# Edits to a minibinder against a bacterial glucosaminidase domain-containing protein

An arginine projected from a helix at one end of the binding site on the target, a bacterial glucosaminidase domain-containing protein. The site ran from there across a short loop to helices bearing histidine, tyrosine and charged side chains. A 77-residue minibinder met this surface with its first two helices. Nothing was measured in a laboratory: every structure and effect described here was a computational prediction.

Target sequence: MLNQPVSSPQKAAQVLSPALQQYEPAFRRAGERYGVDPDLLMAIAIHETGNGTSSAFRNKKNAMGVSPNGGGPRSFETVEAGIDYMARQLARNYLGQGLTTIEAIGKKYAPPGASNDPKGLNSHWVKGVSEYYFQLKA

Starting binder sequence: MSREEDFEETLQALRFIANNYRLVGPEKSSEHFADVLDRLKEKGLMDLLEEIEKRLSPEDRKIFKELLKIYEEAQRQ

Computed backbone of the complex, before any changes:
Amino acid sequence: MLNQPVSSPQKAAQVLSPALQQYEPAFRRAGERYGVDPDLLMAIAIHETGNGTSSAFRNKKNAMGVSPNGGGPRSFETVEAGIDYMARQLARNYLGQGLTTIEAIGKKYAPPGASNDPKGLNSHWVKGVSEYYFQLKA
Amino acid sequence: MSREEDFEETLQALRFIANNYRLVGPEKSSEHFADVLDRLKEKGLMDLLEEIEKRLSPEDRKIFKELLKIYEEAQRQ
């Protein structure tokens, strides 16, 4: 469990791009609903979307980098639905299994050296998410 | 979105991408960079890049030039 106080709205506004900032209430609502630190949700979104620049976010409403079965980014009906989906996945398949640090989550979610990651992007997940998480907590 | 808003959004995005490059290297940053440039191209706003480059810090400009080279190489395929 990531046990730090959640970021203020003012801190989140300093860290999130305008494109992601409009969904700050959705991150907080999903975090409250599933018992997930909303700053973790926002940090993942920053890392996965390049702080709101990705085509998956803009064209498929996918703020969380969801890519099932390696078939490319999933489309969601709303950005909020994708945030909710990821919060539920984190709660059930990570936190509920005792994986309560960004490093532990990343080893399961984005394992370095995985055969489905030939470009080595998974090796950067923990570093990227951790950096943005700590920016939100600062 | 006005041309001025696209300019500021793109400048902010490229600053983030340069910081991301320094944090995690070129692989993820090249992906985000291509998304930004493809969007400018679709909007007919590639002419903004010359002015954006002038507004970047010297450090960010170096990374911009590296990522632009990668983007242009990918376009030739």
């Amino acid at each position: 469990m990531l046990n730090q106080p959640v970021s203020s709205p003012q801190k989140a506004a300093q860290v999130l791009s305008p494109a992601l900032q409009q969904y700050e209430p959705a991150f907080r609502r999903a975090g409250e609903r599933y018992g997930v630190d909303p700053d973790l949700l926002m940090a993942i979104a920053i890392h996965e979307t390049g702080n709101g620049t990705s085509s998956a976010f803009r064209n498929k409403k996918n703020a969380m980098g969801v890519s099932p079965n390696g078939g490319g980014p999933r489309s969601f009906e709303t950005v909020e639905a994708g945030i909710d989906y990821m919060a539920r996945q984190l709660a059930r398949n990570y936190l509920g299994q005792g994986l309560t640090t960004i490093e532990a989550i990343g080893k399961k979610y984005a394992p370095p050296g995985a055969s489905n990651d030939p470009k080595g992007l998974n090796s950067h997940w923990v570093k990227g998410v951790s950096e943005y998480y700590f920016q939100l907590k600062a | 979105m006005s041309r001025e808003e696209d300019f500021e959004e793109t400048l902010q995005a490229l600053r983030f991408i340069a910081n991301n490059y320094r944090l995690v290297g070129p692989e993820k940053s090249s992906e985000h960079f291509a998304d930004v440039l493809d969007r400018l191209k679709e909007k007919g706003l590639m002419d903004l890049l010359e002015e954006i480059e002038k507004r970047l810090s010297p450090e960010d400009r170096k990374i911009f030039k590296e990522l632009l080279k990668i983007y242009e190489e990918a376009q030739r395929q």

## Phenylalanine 16 to tryptophan

The first candidate changed phenylalanine 16 to tryptophan in binder helix 1, where the original ring lay against target Ile46, Gly50, Asn51 and Tyr132. The edit was predicted to leave binding about as it was, and the starting design remained the running best. Trp16 reached the same residues, while binder His32 and Asp35 lost hydrogen bonds to the target backbone. The larger ring apparently fitted without adding anything.

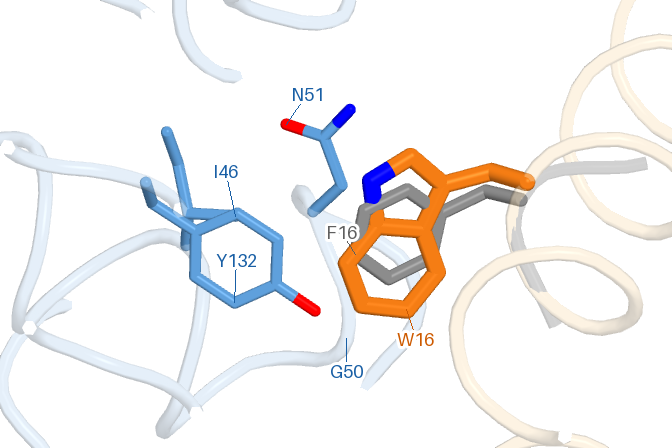
Binder phenylalanine 16 (gray) to tryptophan (orange), with target Ile46, Gly50, Asn51 and Tyr132 in blue. Here and below, any dashes link polar atoms that lie close in one sampled model; the text follows the consensus of the predictions, so the two can differ.

## Glutamate 9 to aspartate

Changing glutamate 9 to aspartate shortened the helix 1 side chain that formed a salt bridge with target Arg58. Under this edit, predicted affinity went up, and the candidate became the running best. Asp9 kept the bridge, binder Gln12 came against target Pro18, and binder Asp35 gained a hydrogen bond to target Ser55. The shorter acid may have let both helices settle more favorably.

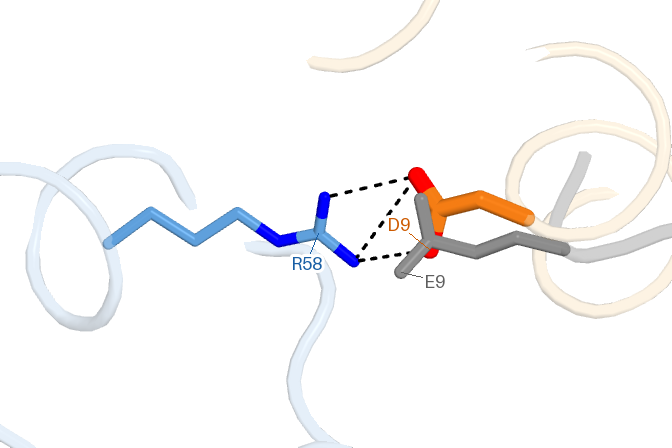
Binder glutamate 9 to aspartate, with target Arg58.

## Histidine 32 to phenylalanine

In helix 2, histidine 32 to phenylalanine replaced a ring that touched target Thr49, Gly50 and Thr53 and hydrogen-bonded to the Gly50 backbone. The variant was expected to bind more avidly than the running best and was carried forward. Phe32 gave up the hydrogen bond and covered target Glu48, Thr49, Gly50 and Ser54, while binder Lys28 gained packing against target His47 and Glu48. Glycine leaves the backbone exposed, and a flat nonpolar ring probably suited that surface better than a polar one.

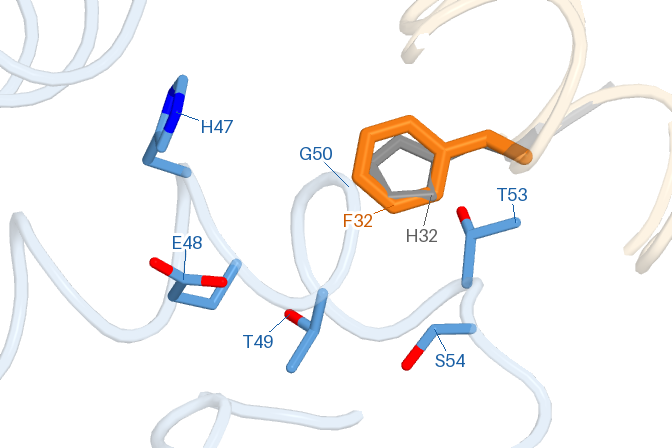
Binder histidine 32 to phenylalanine, with target His47, Glu48, Thr49, Gly50, Thr53 and Ser54.

## Glutamate 27 to arginine

Glutamate 27 to arginine reversed the charge of a helix 2 residue resting on target Lys119. The reversal left modelled binding essentially unchanged and was not kept. Arg27 only grazed target Leu121, which suggested a peripheral position with little charge preference of its own.

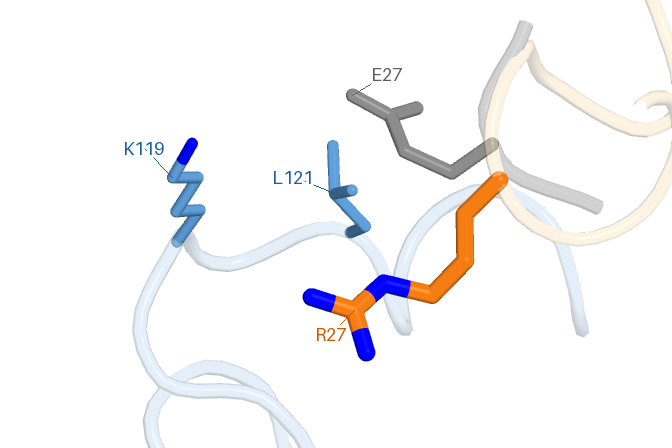
Binder glutamate 27 to arginine, with target Lys119 and Leu121.

## Aspartate 9 to glutamate and alanine 13 to aspartate

This candidate combined aspartate 9 to glutamate with alanine 13 to aspartate in helix 1. Asp9 had paired with target Arg58, and Ala13 had touched target Thr53. Under these edits, computed affinity held steady, and neither was retained. Both new acids formed salt bridges with Arg58, and Asp13 still met Thr53. The added bridge may have offset the longer acid at position 9, although Asp13 was not tested alone.

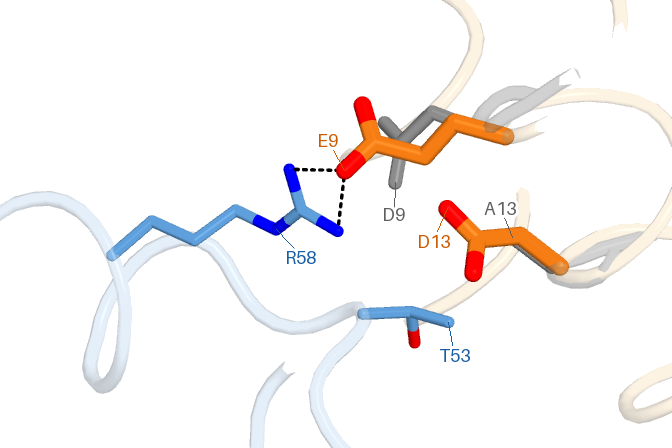
Binder alanine 13 to aspartate and aspartate 9 to glutamate, with target Thr53 and Arg58.

## Arginine 39 to tryptophan

Arginine 39 to tryptophan altered a helix 2 residue that hydrogen-bonded to the backbone of target Thr53 and lay against target Arg58, despite their shared positive charge. The variant was predicted to bind far less avidly than the running best and was dropped. Trp39 still touched Arg58, but the Thr53 bond disappeared, as did the salt bridge from binder Asp9. These polar links probably mattered more than relief from charge repulsion.

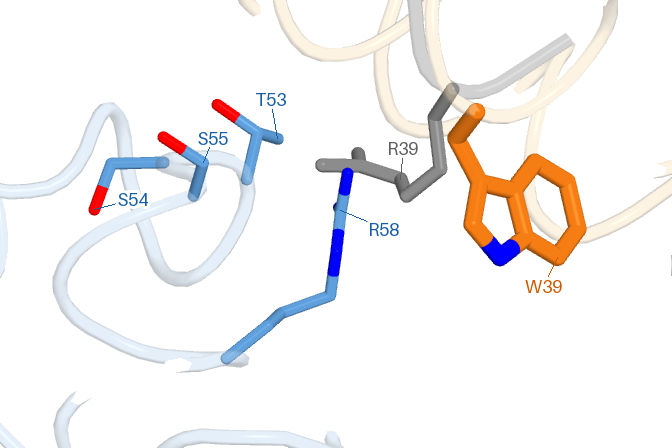
Binder arginine 39 to tryptophan, with target Thr53, Ser54, Ser55 and Arg58.

## Arginine 39 to glutamate

Arginine 39 to glutamate placed an acid where the arginine had engaged target Thr53 and Arg58. This edit greatly weakened predicted binding and was discarded. Glu39 formed its own salt bridge with Arg58, but the Thr53 hydrogen bond and the bridge from binder Asp9 were again lost. A glutamate cannot donate a hydrogen bond to a backbone carbonyl, and complementary charge apparently did not make up for those losses.

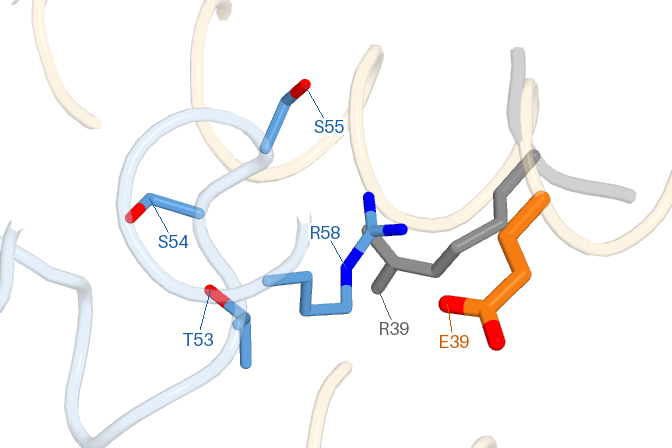
Binder arginine 39 to glutamate, with target Thr53, Ser54, Ser55 and Arg58.

## Leucine 23 to serine

Near the end of helix 1, leucine 23 to serine shrank a side chain that spanned target Lys127, Gly128, Glu131 and Tyr132. Under this edit, modelled affinity went down, so Leu23 stayed. Ser23 hydrogen-bonded to Glu131 but lost the packing, and binder Asn20 lost its hydrogen bond to Tyr132. Serine was probably too small to cover this face of the target helix.

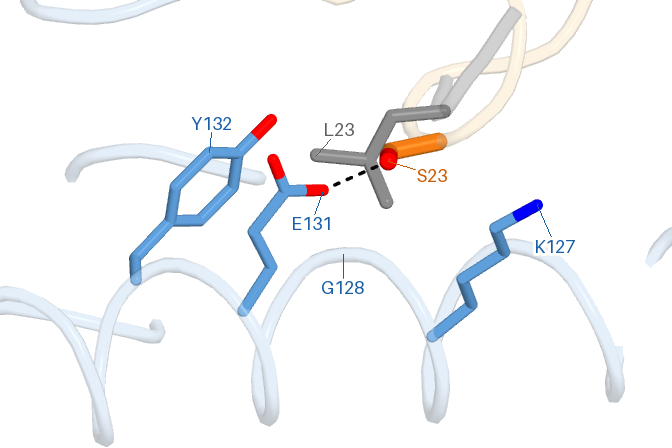
Binder leucine 23 to serine, with target Lys127, Gly128, Glu131 and Tyr132.

## Leucine 23 to glutamine

Leucine 23 to glutamine put a longer polar side chain on the same target patch. The variant was expected to bind less avidly than the running best and was set aside. Gln23 reached target Gly128 and Glu131 but no longer lay against Lys127 or Tyr132. Together with the serine result, this implied a preference for leucine's branched, nonpolar bulk.

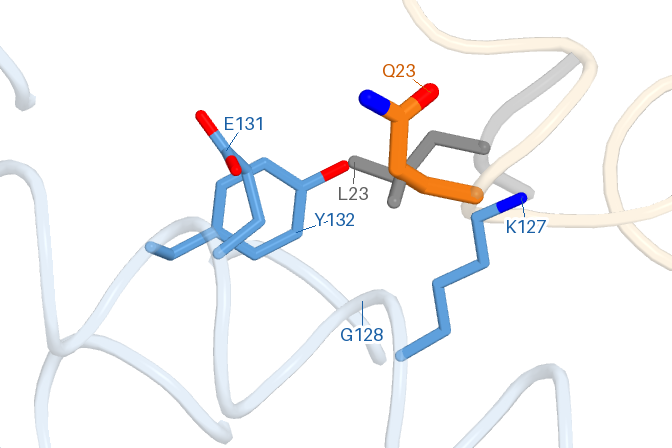
Binder leucine 23 to glutamine, with target Lys127, Gly128, Glu131 and Tyr132.

## Asparagine 20 to histidine and phenylalanine 32 to tyrosine

Asparagine 20 to histidine in helix 1 accompanied phenylalanine 32 to tyrosine in helix 2. Asn20 had touched and hydrogen-bonded to target Tyr132, and Phe32 had covered the patch around target Gly50. The pair left predicted binding much as it was and was not adopted. His20 preserved the Tyr132 contacts. Tyr32 hydrogen-bonded to the backbone of target His47 and Gly50 but lost contact with Glu48 and Ser54, so gains and losses across the pair may have balanced.

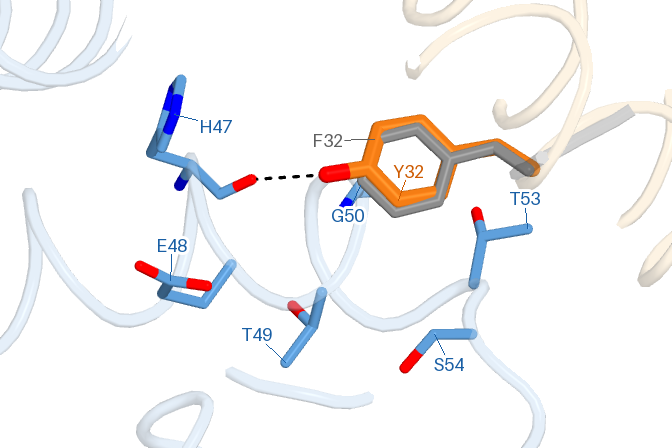
Binder phenylalanine 32 to tyrosine, with target His47, Glu48, Thr49, Gly50, Thr53 and Ser54.

## Glutamate 27 to arginine and phenylalanine 32 to tyrosine

This candidate joined glutamate 27 to arginine with phenylalanine 32 to tyrosine, replacing the residues at target Lys119 and the Gly50 patch. Under these edits, computed affinity fell, and the running best stood. Arg27 met target Leu121 and Tyr32 bonded to the target His47 backbone, while binder Lys28 lost packing against His47 and Glu48. Because Arg27 alone had been neutral, the cost probably came from tyrosine or from the combination.

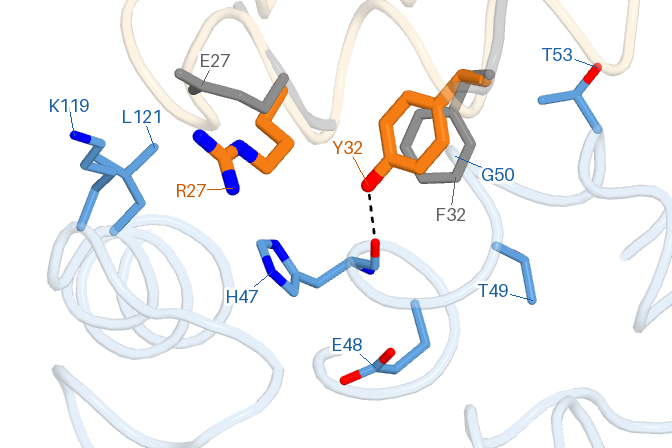
Binder phenylalanine 32 to tyrosine and glutamate 27 to arginine, with target His47, Glu48, Thr49, Gly50, Thr53, Lys119 and Leu121.

## Leucine 23 to proline and glutamate 31 to serine

Leucine 23 to proline came with glutamate 31 to serine. Leu23 had covered the target helix around Gly128, whereas Glu31, in binder helix 2, only brushed target Leu121. The variant was predicted to bind far less avidly than the running best and was rejected. Pro23 touched target Lys127 and made a backbone hydrogen bond to His124, and Ser31 had no lasting partner. Lost leucine packing and helix distortion were plausible causes, but the edits were not separated.

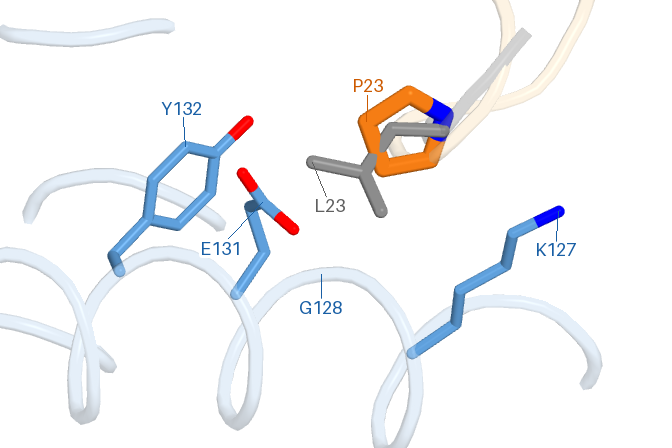
Binder leucine 23 to proline, with target Lys127, Gly128, Glu131 and Tyr132.

## Glutamine 12 to valine and valine 24 to leucine

In helix 1, glutamine 12 to valine was paired with valine 24 to leucine. Gln12 had rested on target Pro18, and Val24 had lightly touched target His47, His124 and Tyr132. These edits strengthened predicted binding, and both entered the running best. Val12 skimmed target Ser17 and Pro18, Leu24 kept the light contacts of Val24, and binder Asn20 lost its hold on Tyr132. The contacts did not explain the gain.

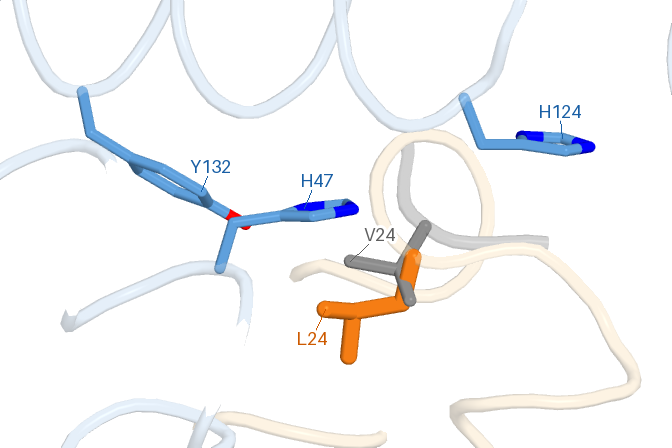
Binder valine 24 to leucine, with target His47, His124 and Tyr132.

## Glycine 25 to aspartate

Glycine 25 to aspartate added a side chain in the loop between the binding helices, where glycine had just reached target His124. Under this edit, expected affinity went down, and Gly25 was retained. Asp25 pressed against His124, but binder Leu23 lost packing with target Lys127, Gly128 and Glu131. The turn may have needed glycine's flexibility to seat Leu23.

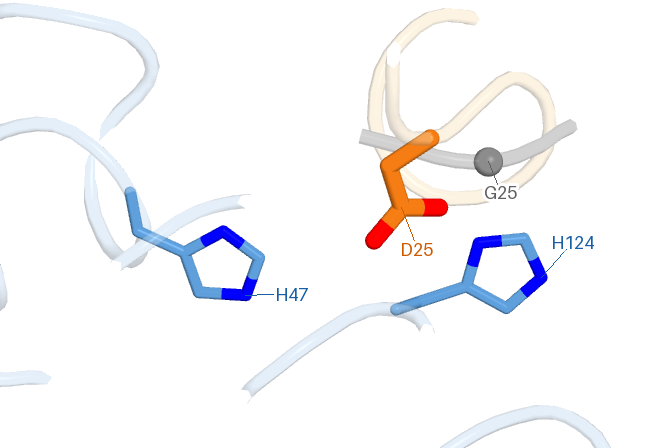
Binder glycine 25 to aspartate, with target His47 and His124.

## Aspartate 9 to glutamate

Aspartate 9 to glutamate, this time alone, lengthened the helix 1 partner of target Arg58. The variant was predicted to bind less avidly than the running best and was not kept. Glu9 still formed the salt bridge, and binder Asn20 regained target Tyr132. As in the earlier reverse edit, the geometry of the bridge seemed to favor the shorter acid.

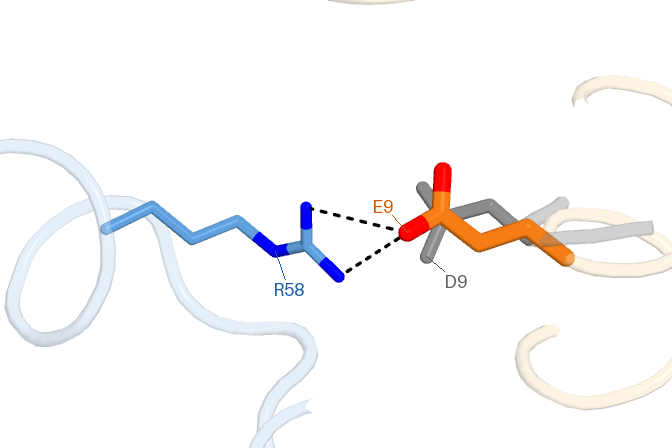
Binder aspartate 9 to glutamate, with target Arg58.

## Valine 12 to serine

Valine 12 to serine altered the helix 1 residue in faint contact with target Ser17 and Pro18. The edit left computed binding about level, and Val12 stayed. Ser12 made no persistent contact with the target. This tolerance hinted that Leu24 had contributed more to the earlier paired gain, although that edit was never made alone.

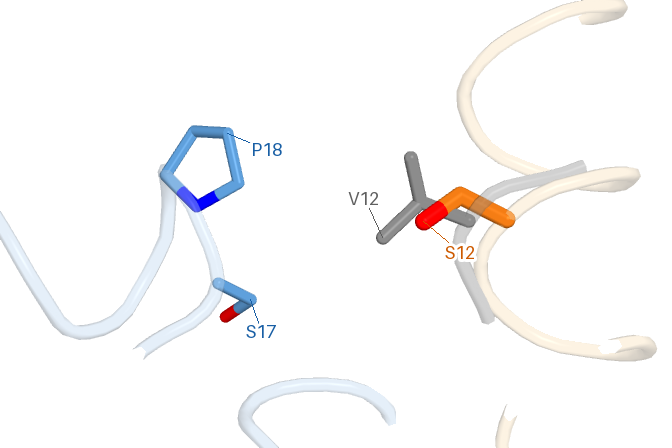
Binder valine 12 to serine, with target Ser17 and Pro18.

## Leucine 24 to proline

Leucine 24 to proline changed the end of helix 1, which lightly met target His47, His124 and Tyr132. Under this edit, predicted affinity dropped sharply, and Leu24 remained. Pro24 kept those light contacts, and binder Glu31 gained a salt bridge with target Lys119, so contacts did not account for the drop. Proline lacks a backbone amide hydrogen and may have strained the helix end and the adjoining turn.

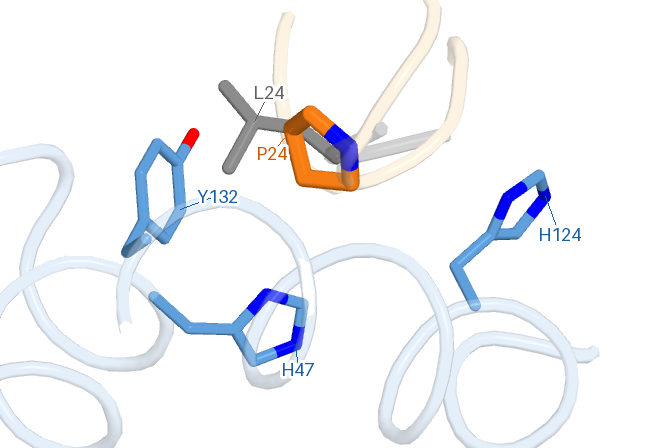
Binder leucine 24 to proline, with target His47, His124 and Tyr132.

## The resulting design and what the predictions favored

The overall best design carried glutamate 9 to aspartate, glutamine 12 to valine, valine 24 to leucine and histidine 32 to phenylalanine. It was predicted to bind far better than the start, and its interface was modelled with confidence.

Final binder sequence: MSREEDFEDTLVALRFIANNYRLLGPEKSSEFFADVLDRLKEKGLMDLLEEIEKRLSPEDRKIFKELLKIYEEAQRQ

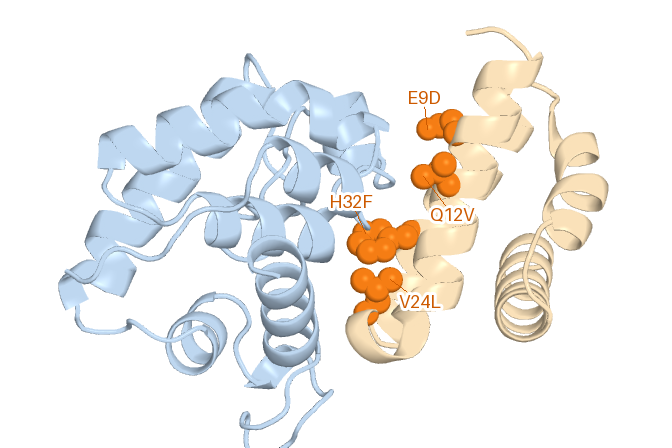
The whole final complex, with the target pale blue, the binder pale orange and the side chains that differ from the start as orange spheres.

Around target Arg58, the predictions favored a short acid at binder position 9 and an arginine at position 39 bonded to the target Thr53 backbone. Over the target's Gly50 loop they favored aromatic rings at positions 16 and 32, with phenylalanine sufficient at 16 and preferred to histidine at 32. Against the target helix from Lys127 to Tyr132, they favored a nonpolar leucine at position 23, followed in the best design by Leu24 and a flexible Gly25. Binder Lys28 and Asp35 supplied polar links to target Glu48 and Ser55, respectively, but were never varied, while positions 12 and 27 tolerated the single edits tried.

The predictions argued against polar side chains at position 23, proline near the end of helix 1, aspartate in place of the loop glycine, and removing binder Arg39 merely because it sat beside a like charge.